The starting design, a 93-residue minibinder, lays its first strand alongside a strand of its target, an RNA polymerase sigma subunit from Bacillaceae. All structures and binding outcomes here come from prediction, and none from experiment.

Target: MKEDIEKESEEAPIEIAPLVLTDEESEAYASFSENFDQEILRSLSPMSIAKIYVQAILDEKDDILYELYTDRPDYIMWTKEEDEQFPKQDRGNRRLTEETYNHLAEGKFVETGEDEGYIKYYRSEDPDSLMGFKLIRNENGIWQVAFMPIQ

Starting design: NLLFYLFVPLSSFGGDQRLEVTVIQRSGRHTFDVTIDLEININDPNDVRVRDVDVDVTDKDGNKVDKDDITVDVDPEVHDDDIIITVNIIVRQ

Binder Tyr5 and Phe7 make backbone hydrogen bonds to target Gly132 and Leu130, while the binder's second strand meets target Arg123. Each candidate is compared with the parent, the best design so far. Replacements are always in the binder, and the residues they contact belong to the target.

Q: Tyr5 lies against target Tyr118, Gly132, Lys134 and Phe147, and hydrogen-bonds to the Ala146 backbone. What does Tyr5Phe do?

A: The predicted loss is large, and the binder cannot be placed reliably. Removing the hydroxyl forfeits the Ala146 bond, which may matter in this parent.

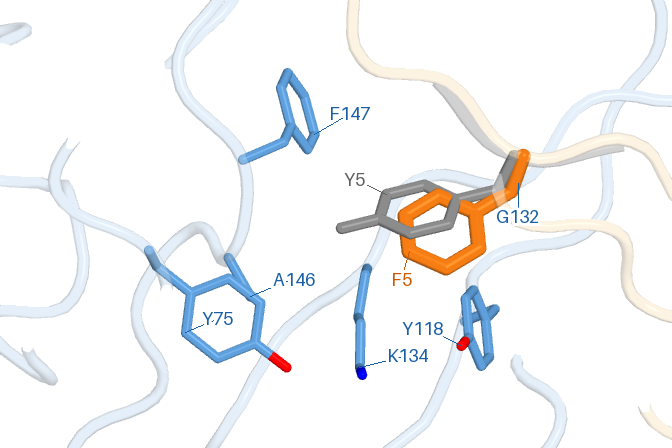
Tyr5Phe near target Tyr118, Ala146 and Phe147, with the old side chain gray, the new orange and target residues blue. Each close-up shows one of several predicted models, with close polar atoms joined by dashes; the discussion ignores those that don't recur across predictions.

Q: Phe4 and Leu6 rest on target Met131, Val23 grazes Arg123, and His79 touches Thr112 and hydrogen-bonds to the Glu111 backbone. How does Phe4Val + Leu6Ala + Val23Leu + His79Tyr fare?

A: The predicted effect is strongly negative, with no dependable pose. Smaller side chains may leave Met131 uncovered, but no replacement is isolated.

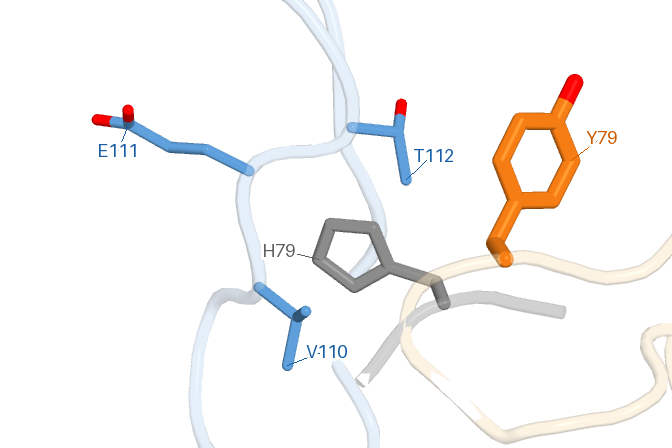
His79Tyr beside target Val110, Glu111 and Thr112.

Q: Leu3 contacts target Met77 and Phe147, and Tyr5 also reaches Phe147. What follows from Leu3Tyr + Tyr5Gln?

A: A large predicted loss follows, and the placement becomes uncertain. Glutamine may fill the ring's space poorly, though Leu3Tyr could also contribute.

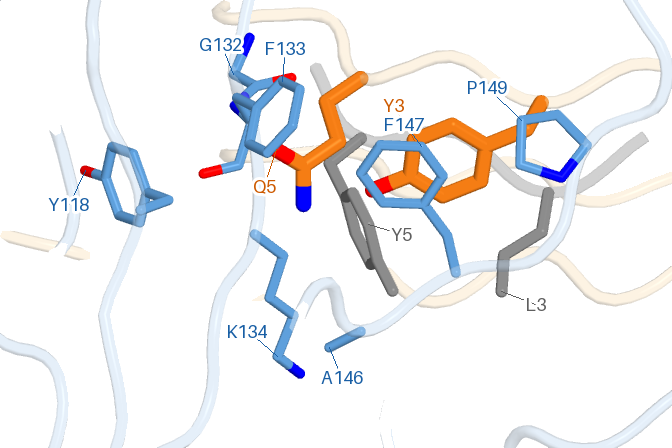
Leu3Tyr + Tyr5Gln near target Tyr118 and Phe147.

Q: Phe4 covers target Met131, Tyr5 and Phe7 share Tyr118, and Arg29 meets Asp90. What about Phe4Leu + Tyr5Met + Phe7Gln + Arg29Asn?

A: This brings a heavy predicted loss and no trustworthy pose. Stripping the pairing strand of its aromatic rings is a plausible cause.

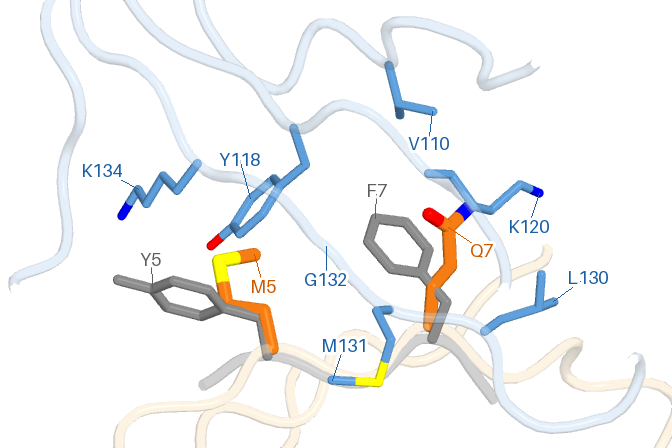
Tyr5Met + Phe7Gln near target Tyr118, Leu130 and Gly132.

Q: Loop residue Ser27 sits against target Ile150. How does Ser27Arg compare?

A: Its predicted effect is sharply negative. Arg27 reaches target Trp78 and Phe86 but approaches the like-charged Arg91. The binder shifts, separating Leu3 from target Phe147, Phe4 from Met131 and Tyr5 from Tyr118. Bulk and repulsion probably both contribute.

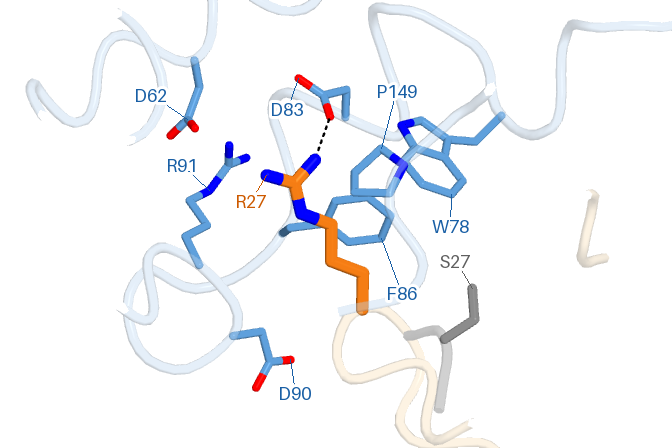
Ser27Arg near target Trp78, Phe86 and Arg91.

Q: Leu6 leans on target Met131, while His30 has no lasting partner. What does Leu6Tyr + His30Asn change?

A: The predicted effect is about neutral, so the parent stays. Tyr6 keeps Met131, adds Asp128, Ser129 and Leu130, and hydrogen-bonds to the Asp128 backbone; Asn30 brushes Gln151. The added contacts do not explain the flat result.

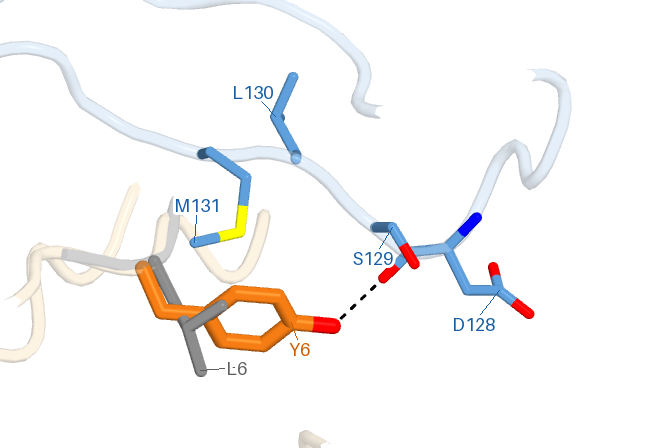
Leu6Tyr beside target Asp128, Ser129, Leu130 and Met131.

Q: Gln25 hydrogen-bonds to target Arg123, and His79 to the Glu111 backbone. Where does Gln25Glu + His79Ser lead?

A: It leads to a large predicted loss, without a settled pose. An acid beside arginine looks attractive, but any benefit is unseen; serine may also be too small to cover target Thr112.

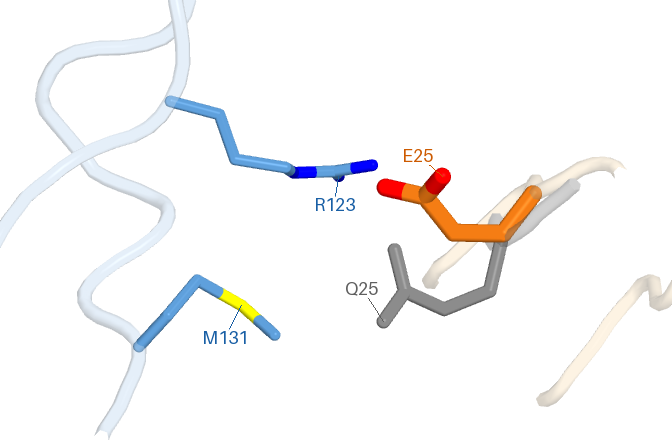
Gln25Glu near target Arg123 and Met131.

Q: Leu3 touches target Met77 and Phe147; Phe7 contacts Tyr118, Lys120, Leu130 and Gly132; Arg29 meets Asp90; and Thr86 skims Tyr118. How does Leu3Met + Phe7Leu + Arg29Glu + Thr86Ala perform?

A: The predicted effect is very negative, leaving the pose in doubt. Losing the Phe7 ring and putting an acid near Asp90 are both suspects.

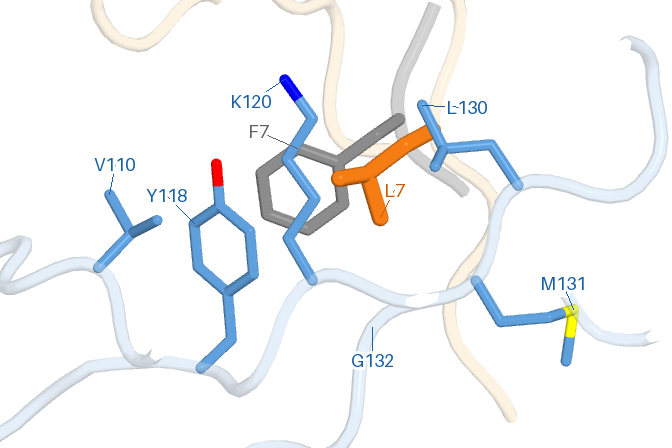
Phe7Leu near target Tyr118, Lys120 and Leu130.

Q: Leu2 grazes target Ile150, Leu3 and Tyr5 share Phe147, and Asp82 forms a salt bridge with Lys120. What comes of Leu2Trp + Leu3Met + Tyr5Lys + Asp82Glu?

A: The predicted loss is severe, with no reliable placement. Lys5 would put positive charge near target Lys134, one possible cause among several.

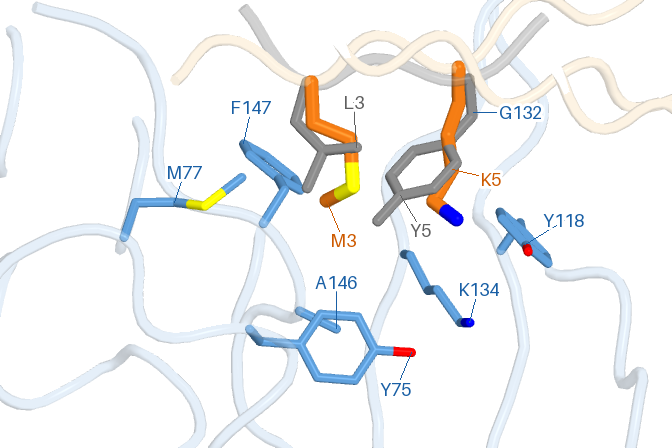
Leu3Met + Tyr5Lys near target Met77, Lys134 and Phe147.

Q: Leu6 rests on target Met131, and Ile84 on Tyr118. What is the effect of Leu6Trp + Ile84Leu?

A: No convincing pose emerges, and the predicted loss is large. Since tyrosine is tolerated at position 6, tryptophan's extra bulk or the altered branching at 84 may be responsible.

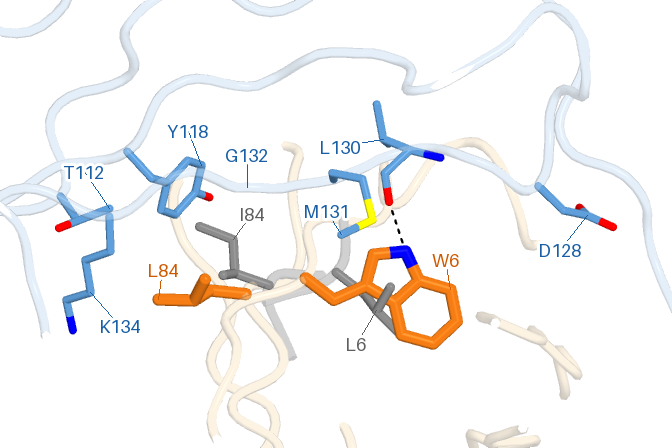
Leu6Trp + Ile84Leu near target Tyr118 and Met131.

Q: Phe7 and Asp82 both engage target Lys120, through packing and charge respectively. How does Phe7Ile + Asp82Glu turn out?

A: The predicted effect is strongly negative, and the pose is unresolved. Both keep their broad chemistry, so ring shape or acid length may matter.

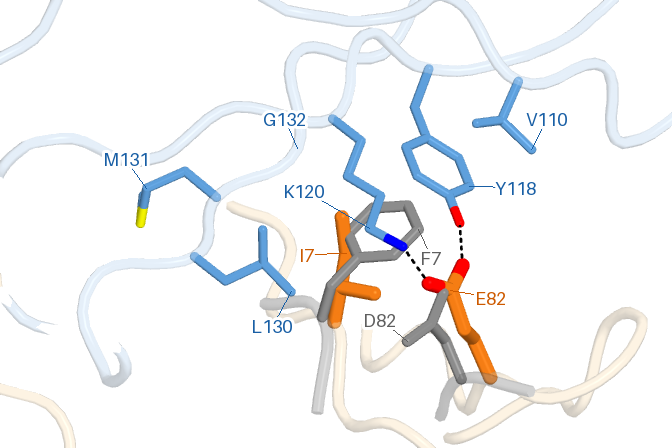
Phe7Ile + Asp82Glu near target Tyr118, Lys120 and Leu130.

Q: Loop residue Gly28 makes only faint contact with target Asp90. What does Gly28Ala do?

A: It gives a clear predicted gain and becomes the parent. Ala28 nestles against Asp90 and binder Arg29 reaches target Gln151, although binder Arg26 nears the like-charged Arg123. The methyl probably fills a small gap and may steady the loop.

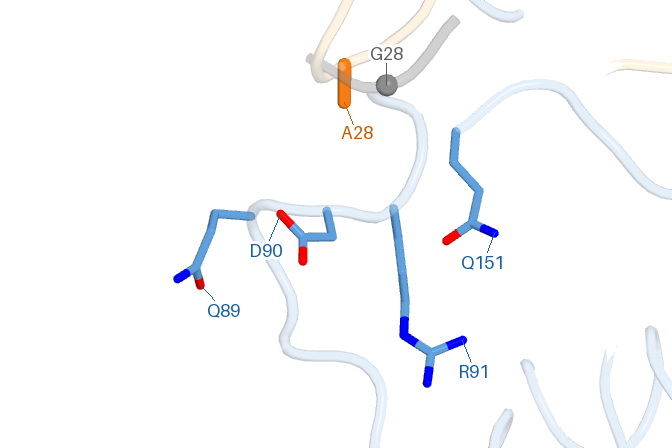
Gly28Ala beside target Gln89, Asp90 and Arg91.

Q: Gln25 now only brushes target Arg123 and Met131. What happens with Gln25Asp?

A: The result is a large predicted loss, with no dependable pose. Such light contacts explain little, but together with the glutamate candidate this suggests that acids suit the position poorly.

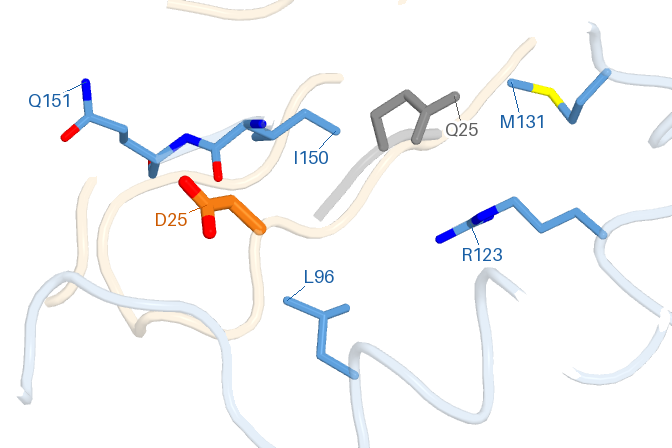
Gln25Asp near target Arg123 and Met131.

Q: Leu2 rests on target Ile150, Tyr5 and Ser27 hydrogen-bond to the Ala146 and Gln151 backbones respectively, and His30 grazes Gln151. How does Leu2Lys + Tyr5Phe + Ser27Tyr + His30Lys fare?

A: Its predicted effect is heavily negative, and placement is uncertain. Tyrosine may crowd position 27, as arginine seemed to, but the causes cannot be separated.

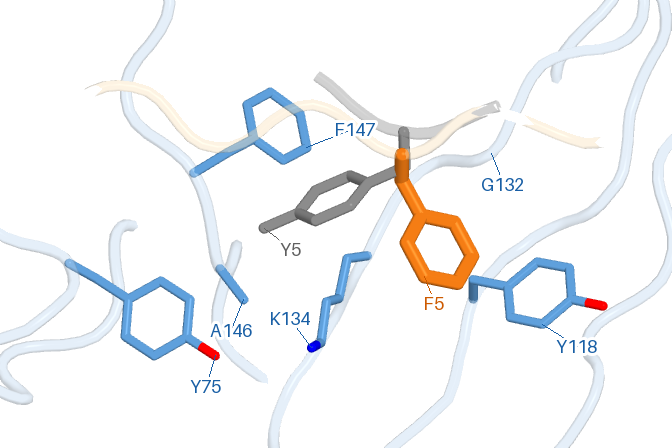
Tyr5Phe near target Tyr118, Ala146 and Phe147.

Q: Leu2 contacts target Ile150, and Tyr5 spans Tyr118, Lys134 and Phe147 while bonding to Ala146. How does Leu2Ile + Tyr5Phe fare?

A: The predicted effect is plainly positive, making this the parent. Ile2 keeps Ile150, and Phe5 retains the ring contacts and Gly132 backbone bond without the Ala146 bond. Binder Phe7 gains target Met131, and binder Arg26 leaves Arg123. The hydroxyl is thus dispensable here, perhaps owing to Ile2 or Ala28; the contacts do not settle why.

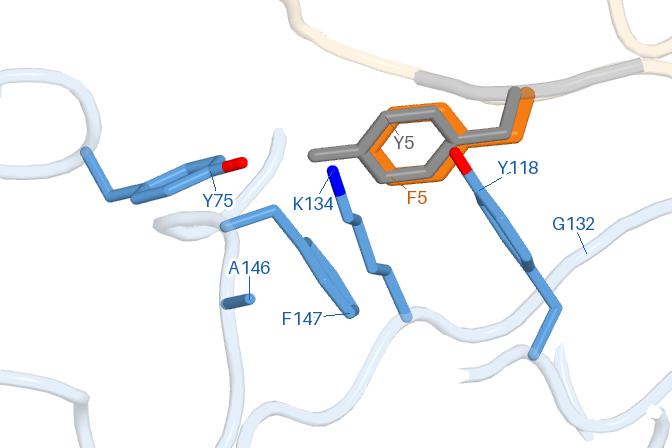
Tyr5Phe beside target Tyr118, Gly132 and Phe147.

Q: Leu19 and Lys60 lack steady partners, the Ile24 backbone bonds to target Arg123, and His79 engages Glu111 and Thr112. What results from Leu19Arg + Ile24Glu + Lys60Arg + His79Phe?

A: A clear predicted gain results, and the set is kept. Arg19 forms a salt bridge with target Asp128, which binder Val21 and Thr22 now also meet. Arg60 pairs with Asp90 and bonds to the Gln89 backbone. Glu24 preserves the Arg123 bond, Phe79 trades Glu111 for Val110, and binder Phe7 loses Met131. Complementary charges probably help, though no single replacement can be credited.

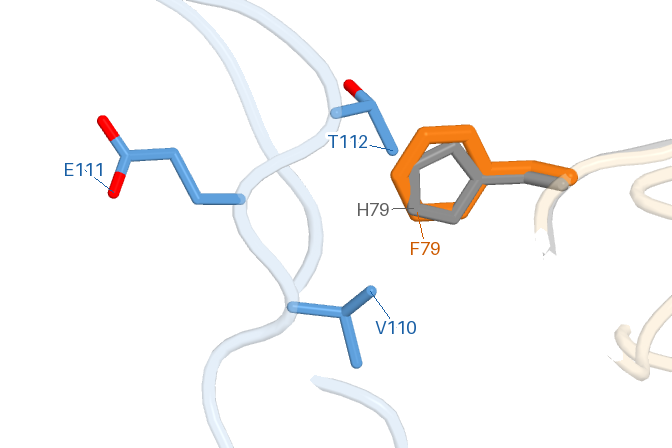
His79Phe beside target Val110, Glu111 and Thr112.

The best design carries Leu2Ile + Tyr5Phe + Leu19Arg + Ile24Glu + Gly28Ala + Lys60Arg + His79Phe. It shows a large predicted gain over the start and a confidently modelled interface.

Final design: NILFFLFVPLSSFGGDQRREVTVEQRSARHTFDVTIDLEININDPNDVRVRDVDVDVTDRDGNKVDKDDITVDVDPEVFDDDIIITVNIIVRQ

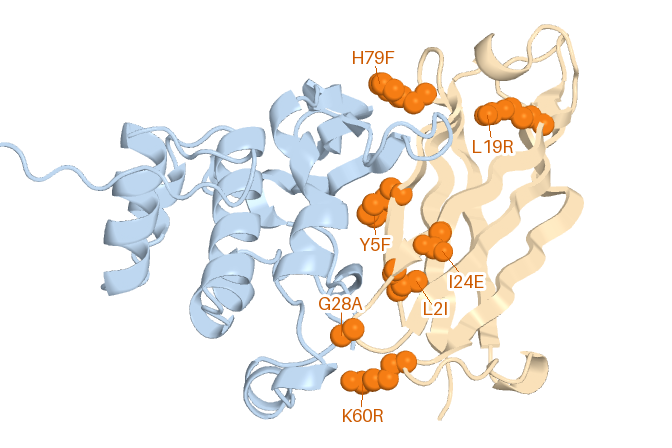
The final complex, target pale blue and binder pale orange, with changed side chains as orange spheres.

The predictions favor a binder strand paired with target Leu130 and Gly132, with aromatic rings at binder positions 5 and 7 against target Tyr118. Hydrophobic side chains at 3, 4 and 6 cover target Phe147 and Met131, Ile84 backs onto Tyr118, and Phe79 meets Val110 and Thr112.

Around this core, they favor alanine at binder position 28, neutral glutamine at 25, and matched charges: binder Arg19 with target Asp128, Arg26 with Glu99, Arg29 and Arg60 with Asp90, and Asp82 with Lys120. They disfavor acids at 25, bulky residues at 27 and non-aromatic residues at 5 or 7, although much of that evidence comes from combined replacements.